The site on this transcriptional repressor from Chloroflexota poses a problem of mixed chemistry. Several arginines and a pair of glutamates surround an exposed hydrophobic patch, so a binder has to cover greasy surface while accommodating charges of both signs.

The target sequence, possibly one domain of the protein: MSKAQEWLDCLQRNGYRITDPRRVVVEIMAESTQALTPLMVYEIGHRRYPKLGLVTVYRTLEKLEELNLIQRVHQPQGCQAFVTAFQGHQHLLVCSGCGRVEFFEGDEEGIEALIEKISQRSGYKVGEHWLQLFGECRECQTQRAVPT

The starting design, a 66-residue helical minibinder: YESLDELFMDLMRRFRNNEISSEEFVQLAVKFGEEFLKQNGGEEDEELKDQFYDMIYYILYIVKKQ

Structure prediction before any mutation:
């Protein structure tokens, strides 16, 4: 079963009727490897289903977020973009130039040490964490180095 | 308005720019959205009705989140 079909099943179990335009939005998000804004989803989806409404894109993304299937990404421009949700510890590199999202496996021991220190000082039992780093991917760096 | 998307984007822009209140956002979306459905065969067009309700529910979500 594809990830998109799993998400469609989840929406149906939660009382949301599946329509052709909603299916298109779900498929786009489930297939994506980068952060997508609602307008990017609309532009992609409109090519697959010309009658796709922008309001349907916004509504479907809100439902996917409500079900924890996607998560918002903080972007430097203040734009709201979304990525596929991941359970547990999630480390993201987000390109501020093109929206590319990369998962990285970094210094897990260093991060755990920081979390332990914060837990001891705050009294919180920390369960999960998210780490989003914003930067410029290699492709965007290359394009910036060649002025036009 | 030529589409519900155009209506939505116009009202959203006005709301983001503080030109209309949360209450006005909802009221205008309902008023103009219902007029749009009436003028464009909304009773026989399930997809258009779905888009109207998508718009209204998303606007309600936005104003609650404020």
């Amino acid at each position: 079963m594809s990830k998109a079909q799993e998400w469609l099943d989840c929406l149906q179990r939660n009382g949301y009727r599946i329509t052709d335009p909603r299916r298109v939005v779900v498929e786009i998000m489930a297939e994506s490897t980068q952060a997508l804004t609602p307008l990017m989803v609309y532009e992609i989806g409109h090519r697959r289903y010309p009658k796709l409404g922008l309001v349907t894109v916004y509504r479907t993304l809100e439902k996917l977020e409500e079900l924890n299937l996607i998560q918002r990404v903080h972007q430097p421009q203040g734009c709201q973009a979304f990525v596929t949700a991941f359970q547990g510890h999630q480390h993201l590199l987000v390109c501020s130039g093109c929206g590319r999202v990369e998962f990285f496996e970094g210094d897990e021991e260093g991060i755990e040490a920081l979390i332990e220190k914060i837990s001891q000082r705050s009294g919180y039992k920390v369960g999960e964490h998210w780490l989003q780093l914003f930067g410029e991917c290699r492709e965007c760096q290359t394009q910036r180095a060649v002025p036009t | 308005y030529e589409s519900l998307d155009e209506l939505f984007m116009d009202l959203m822009r006005r709301f983001r720019n503080n030109e209309i209140s949360s209450e006005e956002f909802v009221q205008l979306a309902v008023k103009f959205g219902e007029e749009f459905l009436k003028q464009n065969g909304g009773e026989e067009d399930e997809e258009l009705k779905d888009q109207f309700y998508d718009m209204i529910y998303y606007i309600l979500y936005i104003v609650k989140k404020q």

All structures and changes in binding here are computed, and none has been checked by experiment.

Binder helix 1 lies against the target's Gly53, Leu54, Val55 and Tyr58. Helix 3 runs from the target's Arg17 and Tyr49, across Val55 and Arg59, to Glu62 and Arg72. Both chains have a tyrosine at position 58. Each variant is compared with the baseline, meaning the best design so far, which is initially the starting design.

## Variant 1: Helices 2 and 3

E35K/Y57D/Y61K is expected to be a much weaker binder. In the baseline, binder Tyr57 rests against target Arg59, while binder Tyr61 lies on Glu62 and hydrogen-bonds to Arg72. Binder Glu35, in helix 2, has no lasting contact. The new charges look complementary to Arg59 and Glu62, yet no reliable complex emerges, perhaps because charge cannot replace the rings' broad packing surfaces.

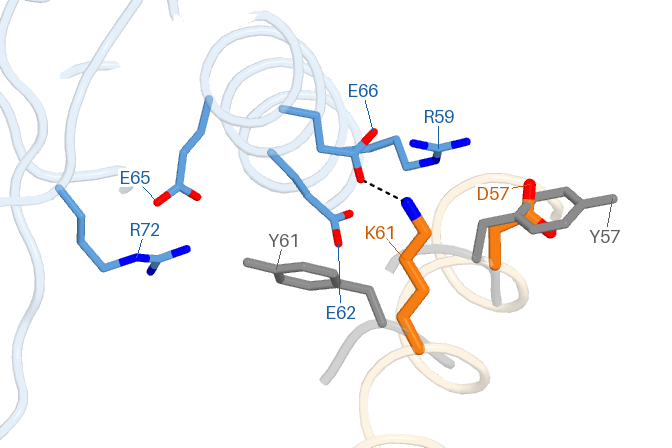
Y61K and Y57D near target Arg59, Glu62 and Arg72, with old side chains gray, new ones orange and target residues blue. In every panel, a dashed line is a polar contact in that particular model; only those that persist from model to model count as bonds in the text.

## Variant 2: Phenylalanine and proline

L4F/Y61P is computed to be strongly unfavorable. Binder position 4 only grazes target Val55 with either side chain. Pro61 loses the hydrogen bond to target Arg72 and hardly reaches Glu62. Proline also lacks the backbone NH that a helix needs, making it the likelier culprit.

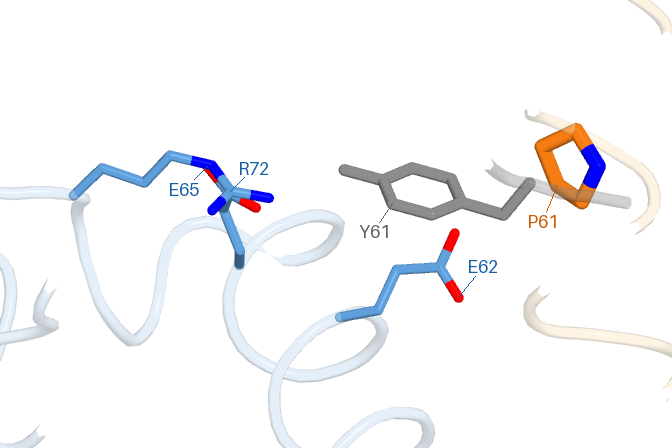
Y61P beside target Glu62, Glu65 and Arg72.

## Variant 3: Aromatic exchanges

F8Y/Y61W is expected to reduce affinity sharply. Binder Tyr8 covers target Val55 and Tyr58 as phenylalanine did, and Trp61 hydrogen-bonds to Glu62 instead of Arg72. Elsewhere, binder Asp5 loses its bond to the Val55 backbone, binder Tyr58 leaves Glu62, and binder Lys65 no longer sits near the like-charged Arg72. These scattered changes suggest a shifted fit.

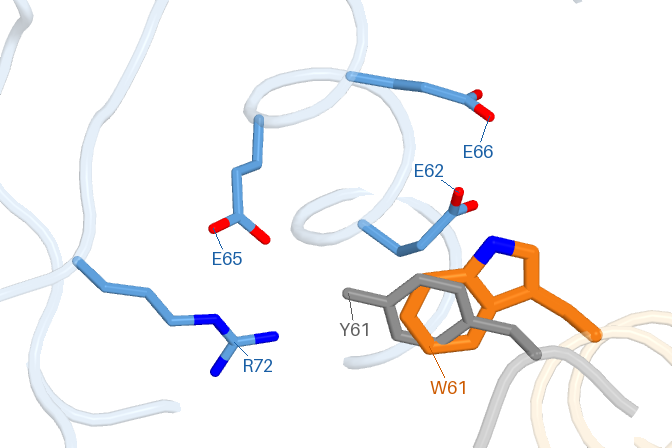
Y61W with target Glu62, Glu65 and Arg72.

## Variant 4: The acids of helix 3

For E47Q/D50S/D54S, the expectation is a far weaker binder. Binder Glu47 ordinarily hydrogen-bonds to target Tyr49, and Asp50 forms a salt bridge with Arg17. Binder Asp54 pairs with Arg22 and Arg59 and hydrogen-bonds to Thr56. With these acids neutralized, the binding mode becomes uncertain, which suggests that this basic region needs negative partners.

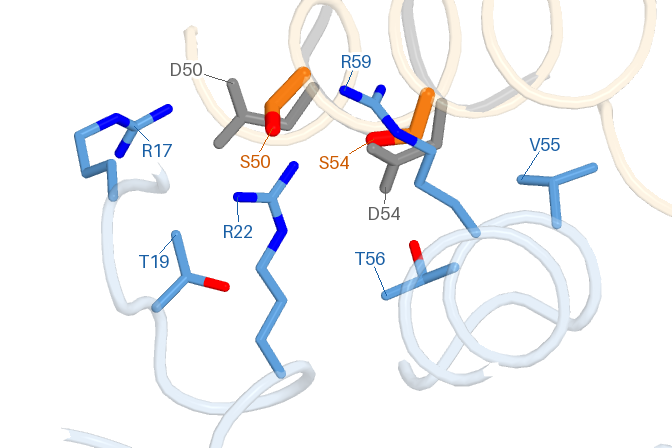
D54S and D50S, overlaid on the baseline pose, near target Arg17, Arg22, Thr56 and Arg59.

## Variant 5: Isoleucine and glutamine

M9I/Y61Q is computed to be highly unfavorable. Binder Ile9 still touches target Leu54, and Gln61 still meets Glu62, but the bond to Arg72 disappears. A new salt bridge from binder Glu47 to target Lys51 does not compensate. The lost ring may matter, as may isoleucine's β-branching, which suits helices less well.

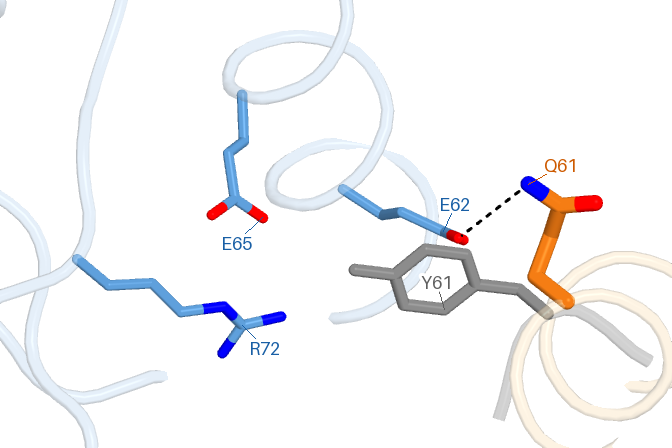
Y61Q next to target Glu62, Glu65 and Arg72.

## Variant 6: Positions 47 and 55

E47W/M55R is expected to cut affinity severely, and its placement on the target is unresolved. Binder Trp47 removes the carboxylate that bonded to target Tyr49. Binder Arg55 puts a charge where methionine covered target Val55, and burying an unpaired charge is generally costly. Either edit could be responsible.

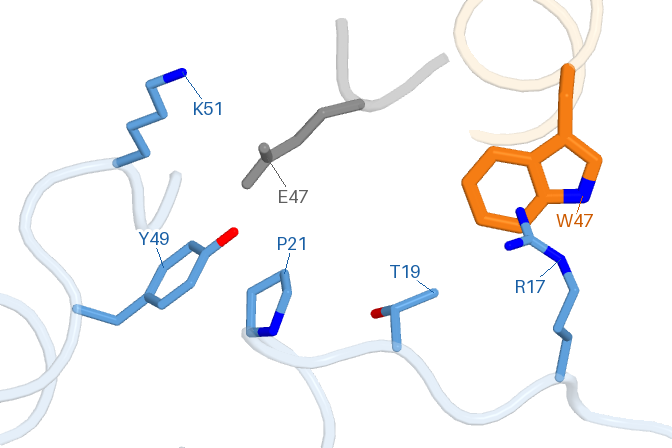
E47W, superimposed on the baseline pose, near target Pro21, Tyr49 and Lys51.

## Variant 7: Alanine and phenylalanine

M9A/Y61F is expected to be a weaker binder. Binder Ala9 is too short to stay against target Leu54. Phe61 keeps the packing on target Glu62 but has no hydroxyl for Arg72, and binder Tyr58 also slips off Glu62. The penalty is milder than with M9I/Y61Q, possibly because a tyrosine-shaped ring remains.

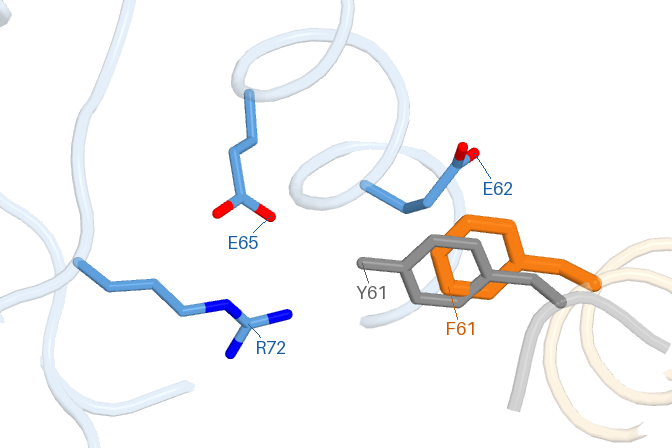
Y61F alongside target Glu62, Glu65 and Arg72.

## Variant 8: Positions 8 and 47

F8K/E47N is computed to be very unfavorable, with no dependable docking arrangement. Lysine replaces the binder ring that covered target Val55 and Tyr58, while asparagine removes the charge beside target Tyr49. Both a hydrophobic and a polar contact are plausibly compromised.

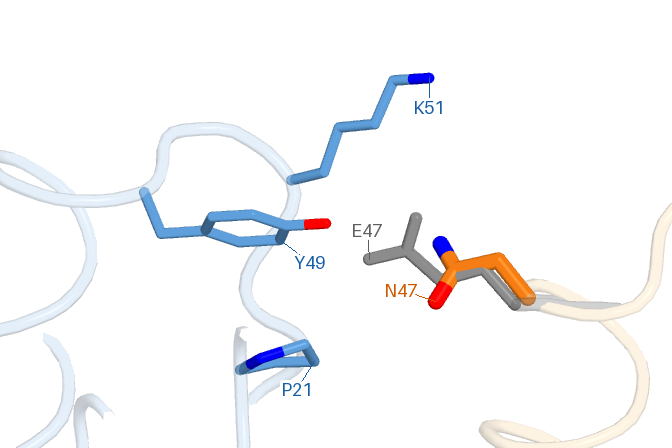
E47N, placed on the baseline pose, with target Pro21, Tyr49 and Lys51.

## Variant 9: Positions 5, 58 and 61

D5K/Y58W/Y61N is expected to reduce affinity greatly. In the baseline, binder Asp5 hydrogen-bonds to the backbone of target Leu54 and Val55. Aspartate is well suited to accepting bonds from backbone NH groups, which lysine's side chain cannot do. The binder tyrosines facing target Tyr58 and Glu62 change too, and without a trustworthy pose the effects cannot be separated.

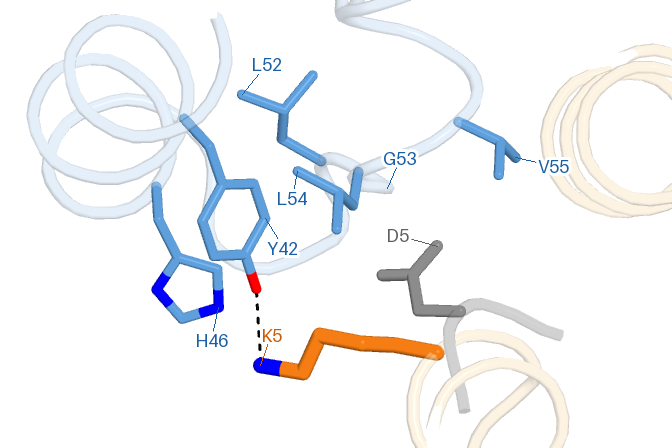
D5K near target Gly53, Leu54 and Val55.

## Variant 10: Positions 16, 58 and 61

With R16P/Y58F/Y61L, a much weaker binder is expected, and no clear complex is modelled. Binder Arg16 has no persistent target contact, but proline there could distort helix 1. The other edits strip the hydroxyls from the binder residues lying against target Glu62, including the one bonded to Arg72.

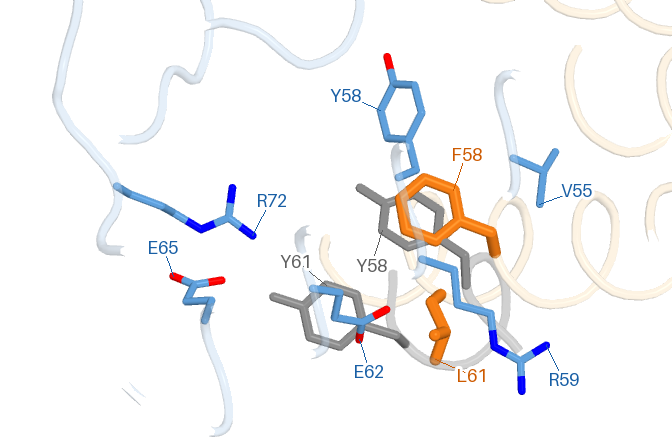
Y58F and Y61L facing target Tyr58, Glu62 and Arg72.

## Variant 11: Along helix 3

E47Y/D50N/Y58H is computed to be strongly unfavorable, and its orientation is uncertain. Binder Asn50 resembles aspartate in shape but cannot form the salt bridge with target Arg17. Tyr47 removes another acid, and His58 offers target Tyr58 a smaller ring. The loss of negative charge recalls variant 4.

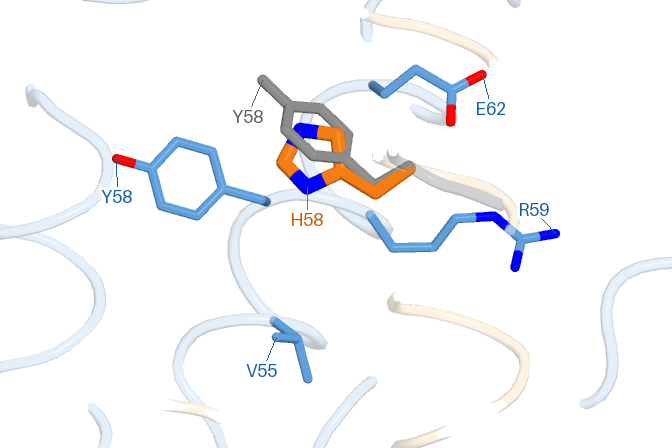
Y58H, overlaid on the baseline pose, near target Val55, Tyr58, Arg59 and Glu62.

## Variant 12: Glycine and asparagine

F8G/Y61N is expected to lower affinity drastically. The binder gives up the rings that sat on target Val55 and Tyr58 and on Glu62, and it finds no convincing position. Glycine probably leaves the hydrophobic patch partly uncovered and may also loosen helix 1.

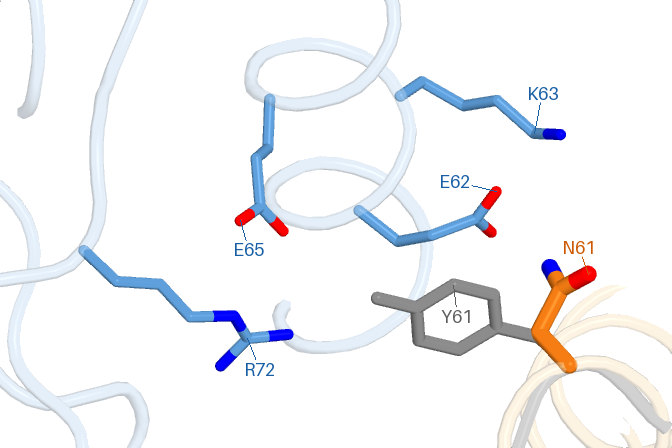
Y61N, superimposed on the baseline pose, beside target Glu62, Glu65 and Arg72.

## Variant 13: Positions 8, 47 and 54

F8Y/E47M/D54E is expected to be a far weaker binder, again without a reliable pose. Binder Glu54 keeps its charge, but the extra methylene may misplace the carboxylate among target Arg22, Thr56 and Arg59. Met47 also forfeits an acid and Tyr8 adds a hydroxyl, so side-chain length is only one candidate explanation.

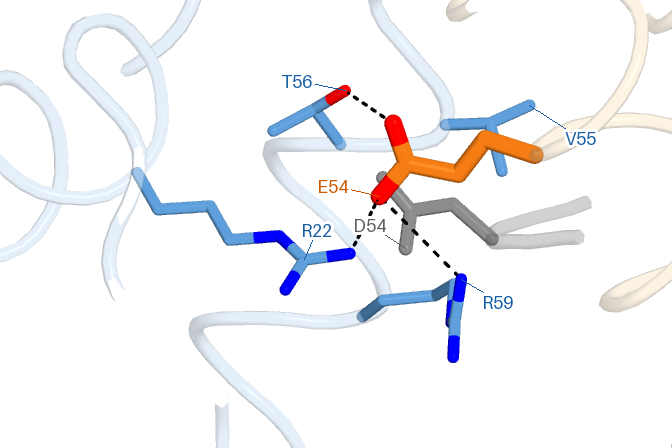
D54E among target Arg22, Val55, Thr56 and Arg59.

## Variant 14: Early in helix 1

L4D/F8Y is computed to be highly unfavorable and yields no well-defined complex. Binder Leu4 only brushes target Val55, so little direct contact is at stake there. Both edits, however, bring polar groups toward the hydrophobic patch, where shedding their water may be costly.

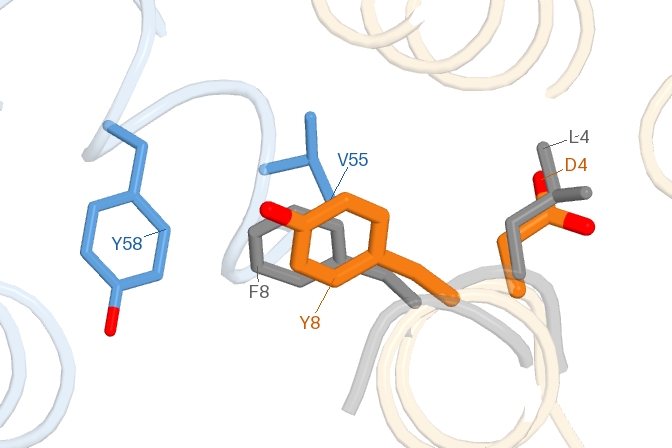
F8Y and L4D near target Val55 and Tyr58.

## Variant 15: Positions 47, 58 and 61

E47V/Y58F/Y61R is expected to reduce affinity steeply. Binder Val47 cannot hydrogen-bond to target Tyr49 through its side chain, and Phe58 lacks tyrosine's hydroxyl. Binder Arg61 might pair with target Glu62, but it could equally be repelled by Arg72. The pose is too uncertain to tell.

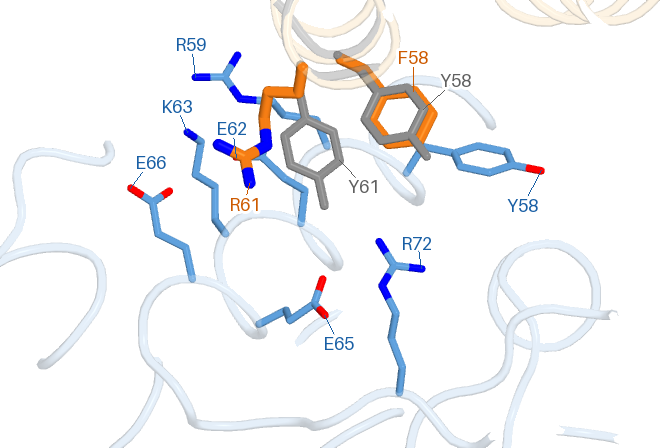
Y61R and Y58F, laid onto the baseline pose, near target Tyr58, Glu62 and Arg72.

## Variant 16: A pair of leucines

M9L/F25L is expected to enhance affinity. Binder Leu9 packs against target Leu54 as methionine did, and position 25, in helix 2, stays out of steady contact. The contacts at these positions do not explain the gain. Leucine may fit Leu54 more snugly, or the binder's helices may settle differently. Both edits enter the baseline.

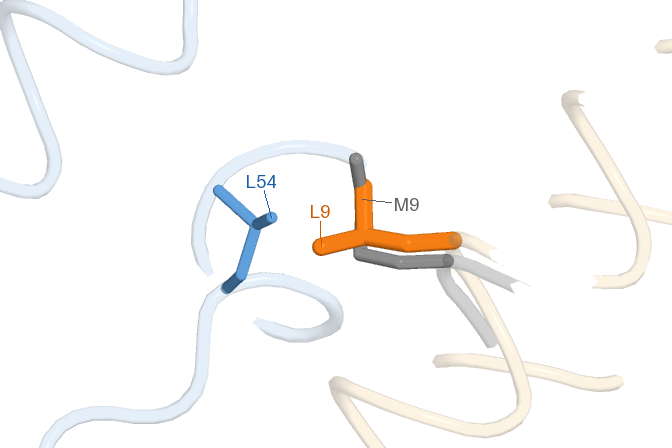
M9L against target Leu54.

## Variant 17: Positions 8, 47 and 53

F8W/E47D/Y53E is expected to be a stronger binder than the new baseline. Binder Trp8 retains target Val55 and Tyr58 and extends onto Leu54. Asp47 preserves glutamate's hydrogen bond to target Tyr49 and its packing on Tyr49 and Lys51. Binder Glu53 forms salt bridges with target Arg17 and Arg22, where tyrosine had no stable contact. Meanwhile, binder Gln51 moves its packing from target Val55 to Gly53.

Wider hydrophobic coverage and added charge pairing are both plausible sources of the gain, though neither is tested alone. All three edits are carried forward.

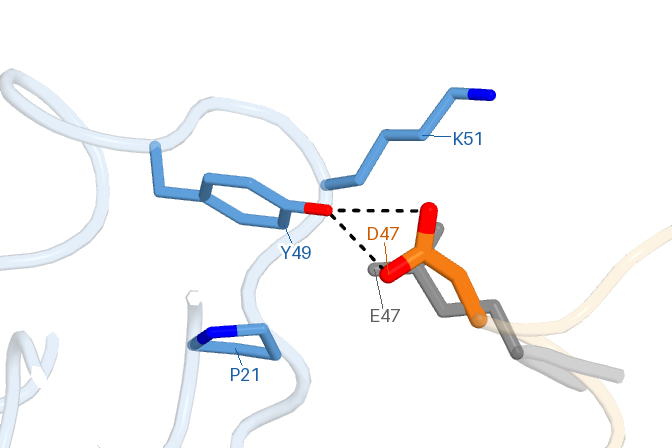
E47D beside target Pro21, Tyr49 and Lys51.

## Variant 18: Positions 5, 50 and 58

D5I/D50Q/Y58Q is computed to be very unfavorable against this updated baseline, with no credible docked structure. Binder Ile5 cannot reproduce aspartate's bonds to the target backbone, and Gln50 has no charge for Arg17. Gln58 removes a ring that now lies against target Tyr58 and Arg59. Any of these losses could contribute.

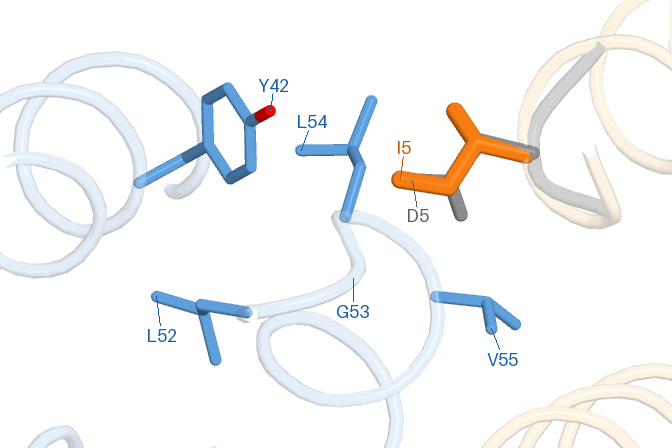
D5I, overlaid on the baseline pose, near target Gly53, Leu54 and Val55.

## Variant 19: Neighboring tyrosines

Y57D/Y58R is expected to reduce affinity markedly, leaving the binding mode unresolved. Both binder tyrosines pack on target Arg59, and binder Tyr58 also meets its target namesake. Aspartate offers Arg59 an opposite charge, but the new arginine brings a like one. As in variant 1, ring packing appears hard to replace with charge.

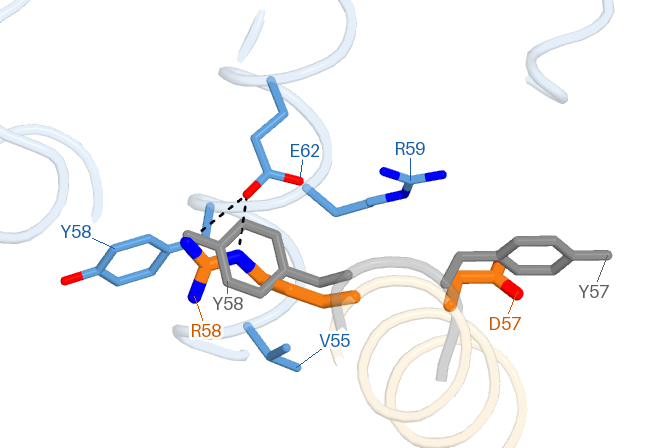
Y58R and Y57D facing target Val55, Tyr58, Arg59 and Glu62.

## What the target asks of a binder

The best design is variant 17, which carries F8W/M9L/F25L/E47D/Y53E. Its interface is modelled with confidence, and it is expected to be a much stronger binder than the starting design.

Its sequence: YESLDELWLDLMRRFRNNEISSEELVQLAVKFGEEFLKQNGGEEDEDLKDQFEDMIYYILYIVKKQ

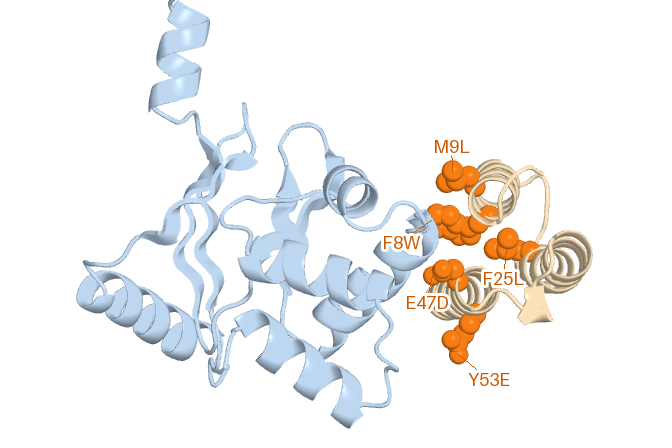
The final complex, with the target pale blue, the binder pale orange and the side chains that differ from the start as orange spheres.

Because every variant combines edits, the lessons for individual positions are inferences. Over target Leu54, Val55 and Tyr58, the predictions favor hydrophobic cover from binder Trp8, Leu9 and Met55. At the edge of this patch, binder Asp5 and Gln51 hydrogen-bond to the target backbone.

On helix 3, the predictions favor acids: binder Asp47 by target Tyr49 and Lys51, Asp50 by Arg17, Glu53 between Arg17 and Arg22, and Asp54 by Arg22 and Thr56. Further along, they favor tyrosines at binder positions 57, 58 and 61, packed against target Tyr58, Arg59 and Glu62. Binder Tyr61 no longer bonds to Arg72 in the final model, so that bond alone is unlikely to explain the preference.

The changes to avoid, on these predictions, are neutralizing the interface acids, replacing those tyrosines, putting proline into the helices, and bringing polar or charged side chains onto the hydrophobic patch.